Researcher: The target is a hydrogenase maturation protease from the Parcubacteria group, possibly just one domain of it.

Target sequence: MDILVFGNTVYEPDSLPLKVLPDLRRQLPGNRFLTLDPNEEWDISGDLIVIDTVINLSEPTIFKSLNAFQTSPRCSTHDFDALAQLRLLDKLGRIGRVTVIGLPPQMSEAAASDFIATVLAEL

Starting minibinder: DNDNNEENKKKLLKNYEELFKDFKKFKKFVRKNPDGDDNDEAKKLFSKILYRLFELFPALFNVFDPDDAEEFVFFFIRKIIRIFKARRQ

The predicted pose of the binder on its target:
């Protein structure tokens, strides 16, 4: 299963998923963790997991669909191109079920890594 | 009705995939041929990209509701702008 890791190393509140990525790769080497350039075609298909920061969360939250993630009350500071590309691919039928692991920006790296690893093990 | 929409979505997906292949070729060509700013091959490839967009944009409005189609049009416009910026580097 492809796991898309969104984030922006320049804008600190969006950086948490990228900060935990090296640890996730070490803990879960059987998974394909991707940091895709929104300016290129993404070689992805089928069911996806997305890891992203959601600024209005007090606790990490699982969104069971892309639509549930889009409509949640949160800042639109995420990369518009990445979300637009996911929405386009979804509406074109190239990707299947999207599960979003939403992280509060203040979550510690260790707690975020443990939560993500636990969720991925249950899938 | 849904069958026609699904066939149109398949055409859109193919056009999307070909468009990104053309974007990649153009960026790669420009980087390998920096003196090719006025090169006929670069102009031909860019014209091919514009032709695909001309087919793609109306098709988006035929398949998706107007708000989604508009969002996707802007997504592709931003891709074009970034290709031009990369050409200048």
């Amino acid at each position: 299963m492809d796991i898309l890791v969104f984030g922006n190393t320049v804008y600190e509140p969006d950086s948490l998923p990228l900060k935990v990525l090296p640890d996730l790769r070490r803990q879960l080497p059987g998974n394909r963790f991707l940091t895709l350039d929104p300016n290129e075609e993404w070689d992805i298909s089928g069911d996806l997991i997305v890891i992203d920061t959601v600024i209005n969360l007090s606790e990490p939250t699982i969104f069971k669909s892309l639509n549930a993630f889009q409509t949640s009350p949160r800042c639109s500071t995420h990369d518009f191109d990445a979300l637009a590309q996911l929405r386009l691919l979804d509406k074109l039928g190239r990707i299947g079920r999207v599960t979003v692991i939403g992280l509060p920006p203040q979550m510690s790296e260790a707690a975020a890594s443990d939560f993500i690893a636990t969720v991925l093990a249950e899938l | 009705d849904n069958d026609n929409n699904e066939e149109n979505k398949k055409k859109l997906l193919k056009n999307y995939e070909e468009l990104f292949k053309d974007f990649k070729k153009f960026k790669k060509f420009v980087r390998k041929n920096p003196d090719g700013d006025d090169n006929d091959e670069a102009k031909k490839l860019f014209s091919k990209i514009l032709y695909r967009l001309f087919e793609l944009f109306p098709a988006l409005f035929n398949v998706f509701d107007p708000d989604d189609a508009e969002e996707f049009v802007f997504f592709f416009i931003r891709k074009i702008i970034r290709i031009f910026k990369a050409r200048r580097q």

Modeller: Every structure and effect here is computed, not measured, and comes from comparing predicted interfaces.

Researcher: What does mutating the binder's Asp68 to Asn, in helix 3, do?

Modeller: The predicted effect is strongly negative. Asp68 forms salt bridges with the target's Arg87 and Lys91, and with Asn the model cannot place the binder reliably. Asn is nearly the same size but neutral, so the charge is probably what matters. The starting design remains the running best.

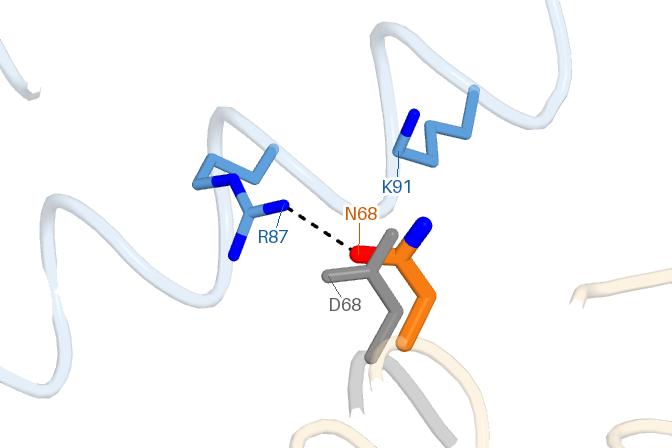
Asp68 to Asn beside Arg87 and Lys91, with the old side chain gray, the new one orange and target residues blue. Only one of the repeated predictions is pictured each time, with dashes for its possible hydrogen bonds; the description keeps to bonds found in a majority of the models.

Researcher: What about Tyr16 to Leu in helix 1, with Phe64 to Tyr in a loop?

Modeller: The pair is predicted to be harmless but no improvement, and is not kept. Tyr16 lies against the target's Glu41, Leu88 and Leu89 and hydrogen-bonds to Gln85, whereas Leu reaches only Leu88 and Leu92. Tyr64 retains Phe's contacts with target Lys91 and Leu92 and adds a hydrogen bond to the Lys91 backbone. The binder's Phe23 and Lys24 also meet Glu41, so gains may offset losses.

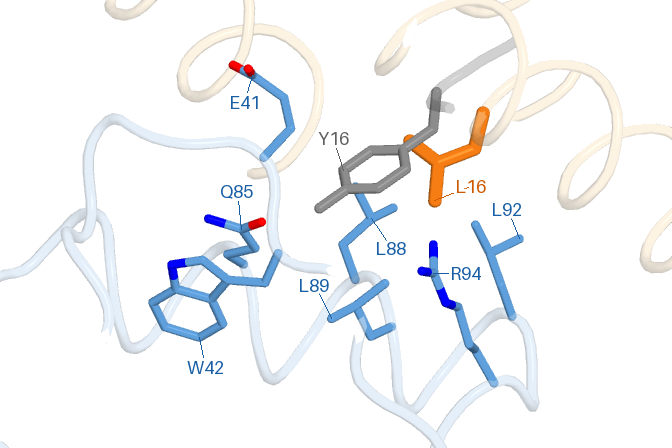
Tyr16 to Leu among target Glu41, Gln85, Leu88, Leu89 and Leu92.

Researcher: And Tyr16 to Asn, with Arg82 to Tyr in helix 3?

Modeller: This variant scores far below the running best, with no dependable binding arrangement. Small, polar Asn is a poor substitute for a ring resting on the target's leucines, and Tyr82 cannot reproduce Arg's salt bridge to target Asp81. Either mutation could be responsible.

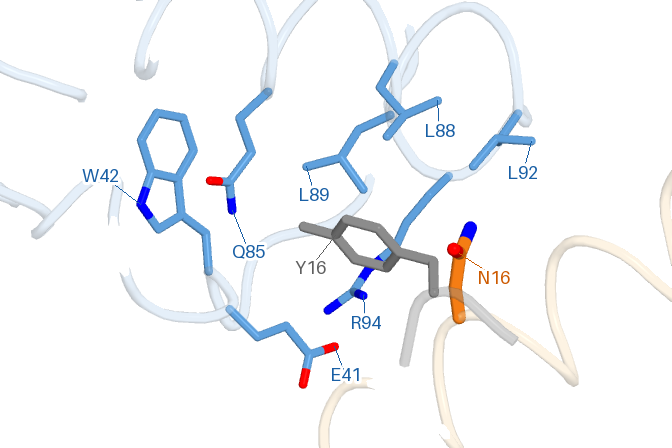
Tyr16 to Asn, laid onto the running best's pose, near target Glu41, Gln85, Leu88 and Leu89.

Researcher: How does Glu17 to Tyr fare together with Phe75 to Lys?

Modeller: They are expected to hurt badly, leaving the binder's position uncertain. Glu17, in helix 1, pairs with the target's Arg94, though it also sits near the like-charged Glu41. Phe75, in helix 3, covers target Asp81, Ala84, Gln85 and Leu88. Putting a charge on that partly hydrophobic surface may be costly, but the two effects cannot be separated.

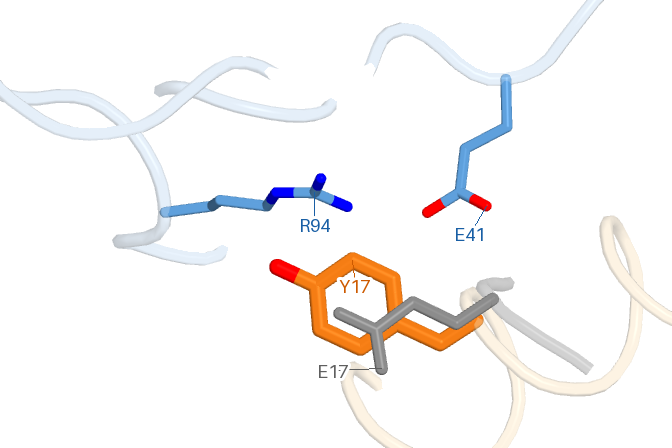
Glu17 to Tyr, laid onto the running best's pose, with target Glu41 and Arg94.

Researcher: What happens with Leu60 to Arg, in helix 2?

Modeller: It is predicted to be very harmful, and no reliable complex emerges. Leu60 only grazes the target's Leu88, so lost contact explains little. A long, charged side chain may disturb the binder's own packing or sit badly beside that leucine.

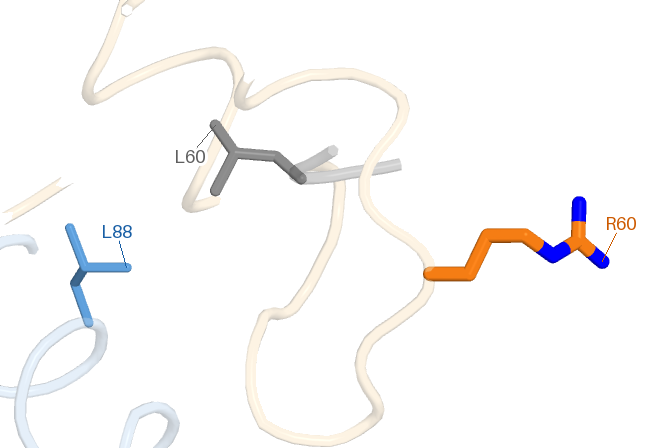
Leu60 to Arg, laid onto the running best's pose, near target Leu88.

Researcher: Take Lys9 to Tyr with Glu71 to Phe.

Modeller: The variant falls far below the running best and has no well-defined placement. Lys9, in helix 1, just brushes the target's Lys91 and Leu92, while Glu71, in helix 3, makes a salt bridge with Arg87. Losing that bridge is a plausible cause, though Tyr9 may contribute.

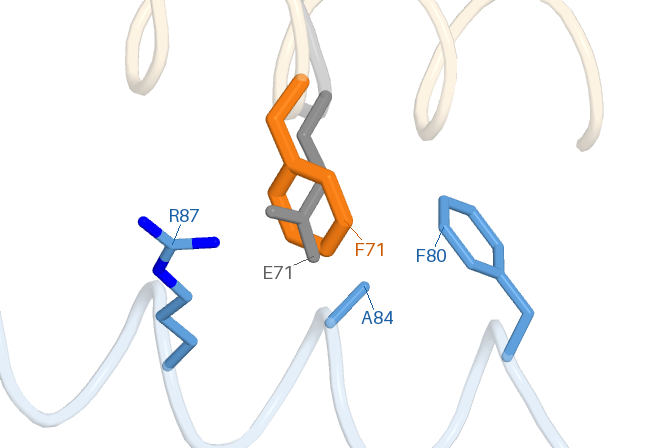
Glu71 to Phe with target Phe80, Ala84 and Arg87.

Researcher: And Asp68 to Tyr plus Arg82 to Lys?

Modeller: A large negative effect is predicted, again without a trustworthy complex. Lys82 preserves the positive charge facing the target's Asp81, but Tyr68 removes the acid that pairs with Arg87 and Lys91. That fits the Asn68 result, although this pair does not isolate it.

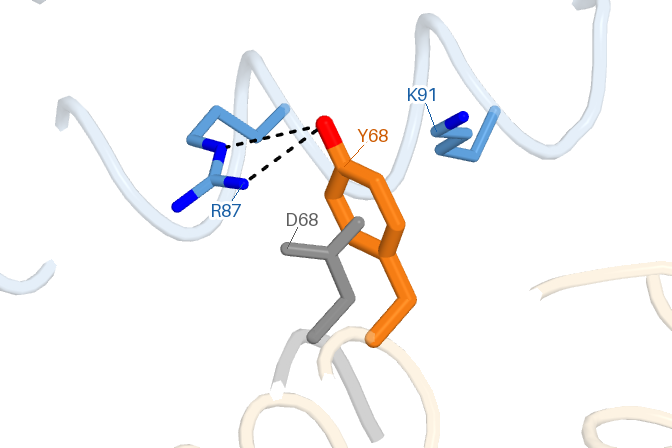
Asp68 to Tyr beside target Arg87 and Lys91.

Researcher: What does Phe64 to Tyr do alone?

Modeller: It is expected to hurt greatly. Phe64 rests on the target's Lys91 and Leu92, and adding a hydroxyl leaves the model unsure where the binder sits. The same mutation is tolerated alongside Leu16, so its effect seems to depend on context, and the contacts do not explain why.

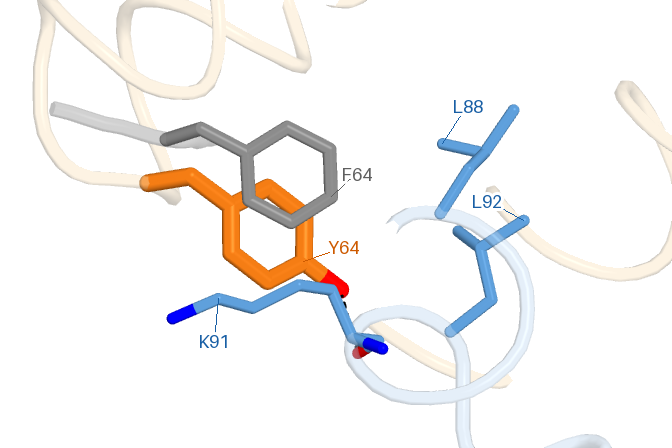
Phe64 to Tyr near target Leu88, Lys91 and Leu92.

Researcher: How about Arg82 to Ser?

Modeller: The predicted effect is neutral, so the running best is unchanged. Arg82 hydrogen-bonds to the target's Asn39 and pairs with Asp81, while Ser hardly reaches Asn39. The binder's Lys79 picks up a salt bridge to Asp81, which may compensate.

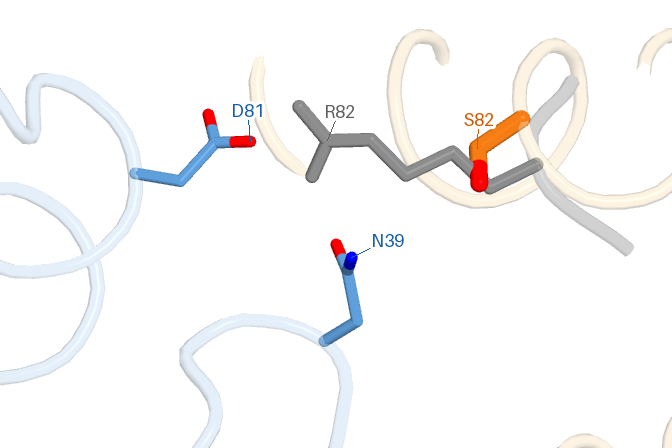
Arg82 to Ser with target Asn39 and Asp81.

Researcher: What of Leu60 to Asp with Phe76 to Leu?

Modeller: Together they are predicted to be very harmful, and the binding arrangement becomes uncertain. Phe76, in helix 3, sits against the target's Leu88, which Leu60 touches lightly. Shrinking one and charging the other probably degrades that hydrophobic patch. Position 60 has now fared badly with either charge, though here Leu76 may share the blame.

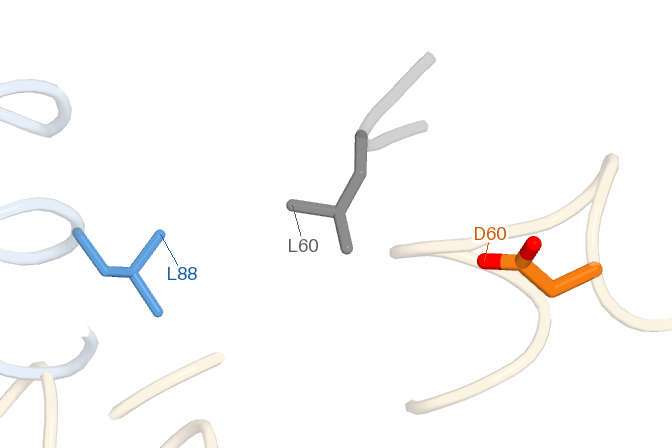
Leu60 to Asp, laid onto the running best's pose, near target Leu88.

Researcher: And Lys79 to Val, in helix 3?

Modeller: This is expected to help, and it becomes the running best. Lys79 hydrogen-bonds to the target's Asn39 and the Pro38 backbone, whereas Val only skims both. Meanwhile the binder's Tyr16 gains packing against Gln85, and Phe20 against Asn39. The shorter side chain may let helix 1 settle closer, outweighing the lost bonds.

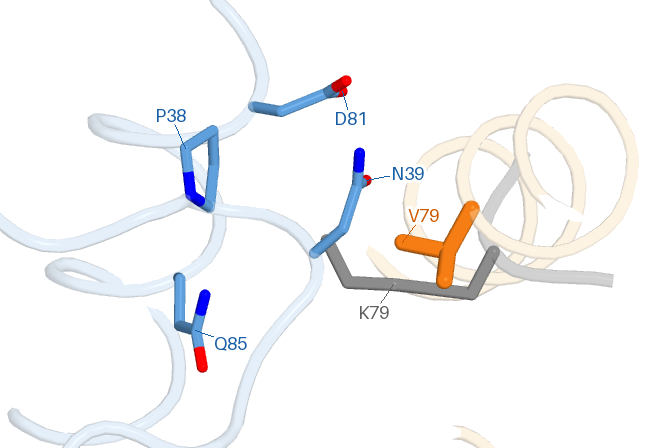
Lys79 to Val with target Pro38, Asn39, Asp81 and Gln85.

Researcher: What about Phe72 to Ala and Ile83 to Ala, both in helix 3?

Modeller: The predicted effect is negative, so neither is kept. Phe72 spreads across the target's Arg87, Leu88 and Lys91, while Ala makes only a faint contact with Leu88. The binder's Phe75 gains contact with Leu88, apparently not enough. Position 83 has no stable target contact either way, so the lost ring is the likelier cause, though Ala83 could affect the fold.

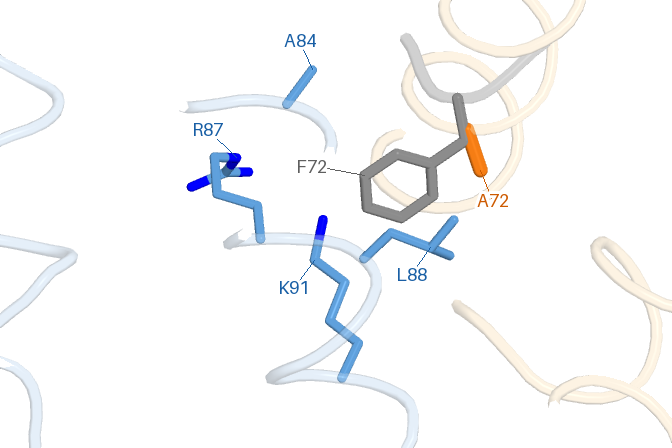
Phe72 to Ala near target Ala84, Arg87, Leu88 and Lys91.

Researcher: How do Lys27 to Arg, in helix 1, and Phe64 to Leu fare?

Modeller: This variant scores above the running best and replaces it. Lys27 only brushes the target's Asp37, Asn39 and Glu40, whereas Arg hydrogen-bonds to the Asn39 backbone. Leu64 keeps contact with target Lys91 but gives up Leu88 and Leu92. Arg's guanidinium group suits that acidic loop, but neither mutation can be credited alone.

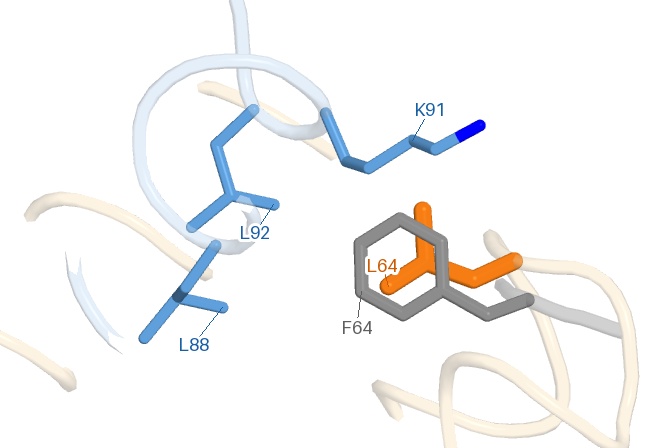
Phe64 to Leu near target Leu88, Lys91 and Leu92.

Researcher: And Leu13 to Tyr, in helix 1, with the binder's own Asn39 to Ser?

Modeller: The pair is predicted to be helpful, and both mutations join the running best. Tyr13 keeps Leu's contacts with the target's Leu92 and Arg94 and extends to Leu89, although the binder's Glu17 loses its salt bridge to Arg94. Binder position 39 lies in a loop and makes no lasting target contact, so broader coverage by the ring is the likelier explanation.

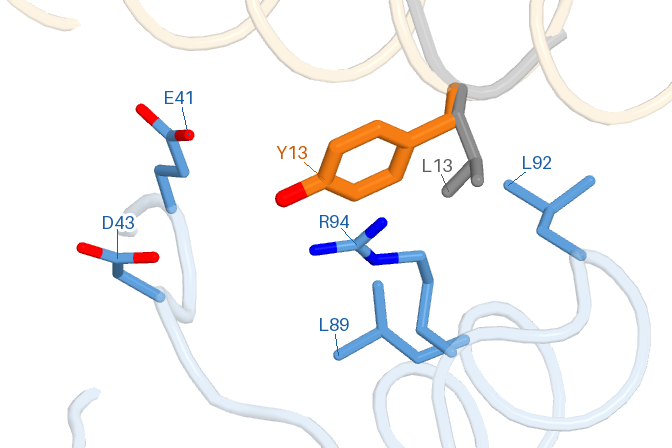
Leu13 to Tyr with target Glu41, Leu89, Leu92 and Arg94.

Researcher: What do Asp1 to Ser and Phe23 to Val do?

Modeller: They make essentially no predicted difference and are not carried forward. Neither the terminal Asp1 nor Phe23, in helix 1, touches the target consistently. Val23 grazes the target's Asn39, and the binder's Arg27 gains a salt bridge to Asp37, with no evident benefit.

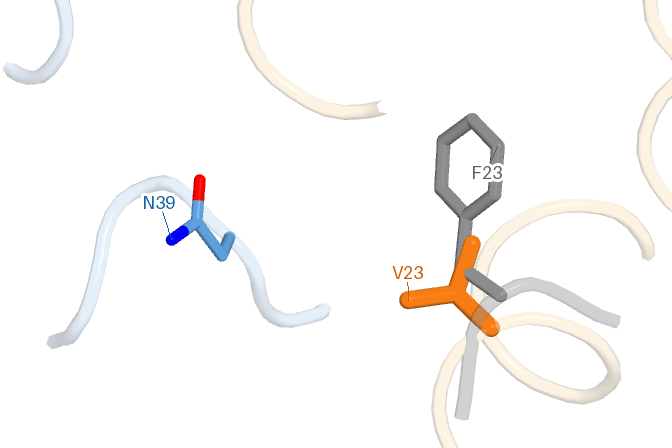
Phe23 to Val near target Asn39.

Researcher: How about Leu64 back to Phe, with Arg82 to Trp?

Modeller: That scores far below the running best. Phe64 regains contact with the target's Leu92. Trp82 leans on target Asn39 but loses Arg's hydrogen bond there and its salt bridge to Asp81. Unlike in the Ser82 variant, there is no Lys79 to take over, which may explain the drop, as may Trp's bulk. A cost from Phe64 cannot be excluded.

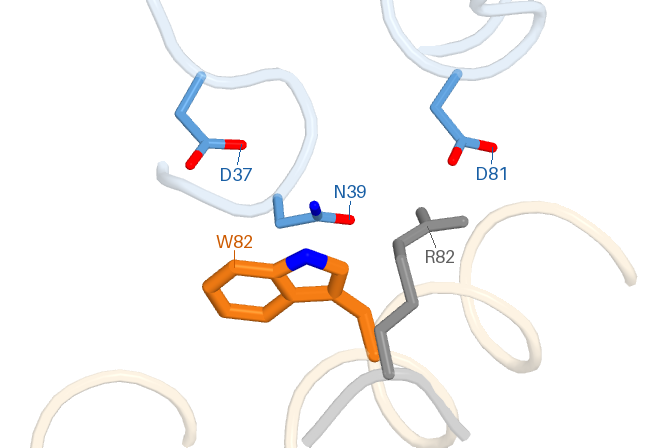
Arg82 to Trp with target Asp37, Asn39 and Asp81.

Researcher: And Phe20 to Leu with Lys24 to Pro, both in helix 1?

Modeller: The predicted effect is strongly negative, with no convincing placement of the binder. Phe20 lies along the target's Asn39, Glu40 and Glu41, and Leu offers less surface. Lys24 has no consistent target contact, but proline tends to break helices, so either could be the cause.

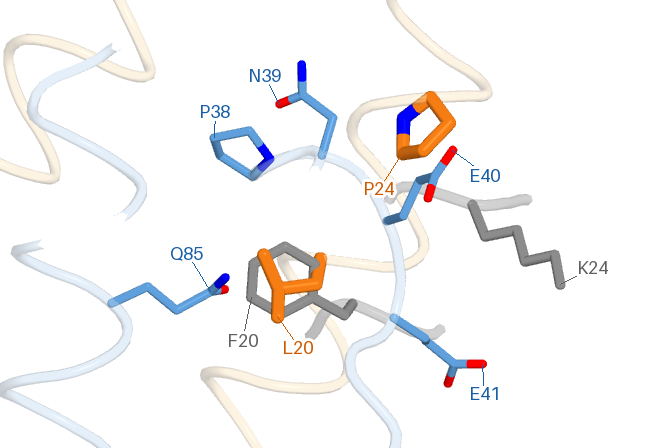
Phe20 to Leu and Lys24 to Pro, with target Pro38, Asn39, Glu40, Glu41 and Gln85.

Researcher: Which design comes out best overall?

Modeller: The one carrying Leu13 to Tyr, Lys27 to Arg, Asn39 to Ser, Phe64 to Leu and Lys79 to Val. It scores far above the start, and its interface is confidently predicted.

Final sequence: DNDNNEENKKKLYKNYEELFKDFKKFRKFVRKNPDGDDSDEAKKLFSKILYRLFELFPALFNVLDPDDAEEFVFFFIRVIIRIFKARRQ

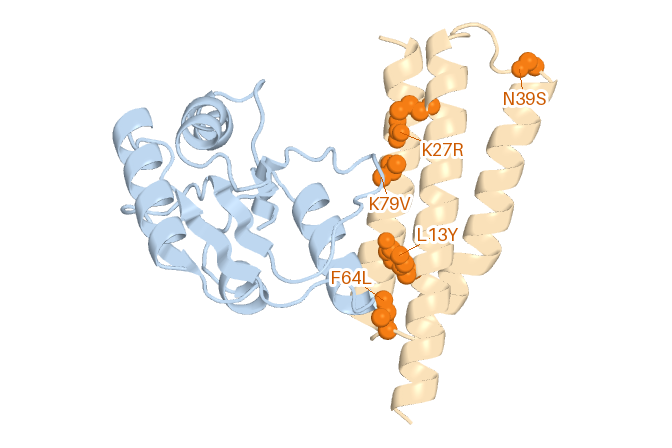
The final complex, with the target pale blue, the binder pale orange and side chains that differ from the start as orange spheres.

Researcher: What does this target want from a binder?

Modeller: The predictions favor aromatic cover over the target helix bearing Ala84, Leu88, Leu89 and Leu92, supplied by the binder's Tyr13, Tyr16, Phe72, Phe75 and Phe76. Leu16 is tolerated in one pairing, and hydrophobic residues suit binder positions 60 and 64.

Around that patch they favor complementary charges. Acids at binder positions 68 and 71 face the target's Arg87 and Lys91, with the clearest evidence for Asp68, while Arg78 and Arg82 face target Asp81. Along the target loop from Asn39 to Glu41, they favor the binder's Phe20, Arg27 and a compact Val79.

They argue against neutralizing Asp68, charging position 60 or placing Tyr alone at 64. Less certainly, since these mutations come in pairs, they disfavor shrinking or charging the helix 3 phenylalanines, a bulky aromatic at 82 and proline within helix 1.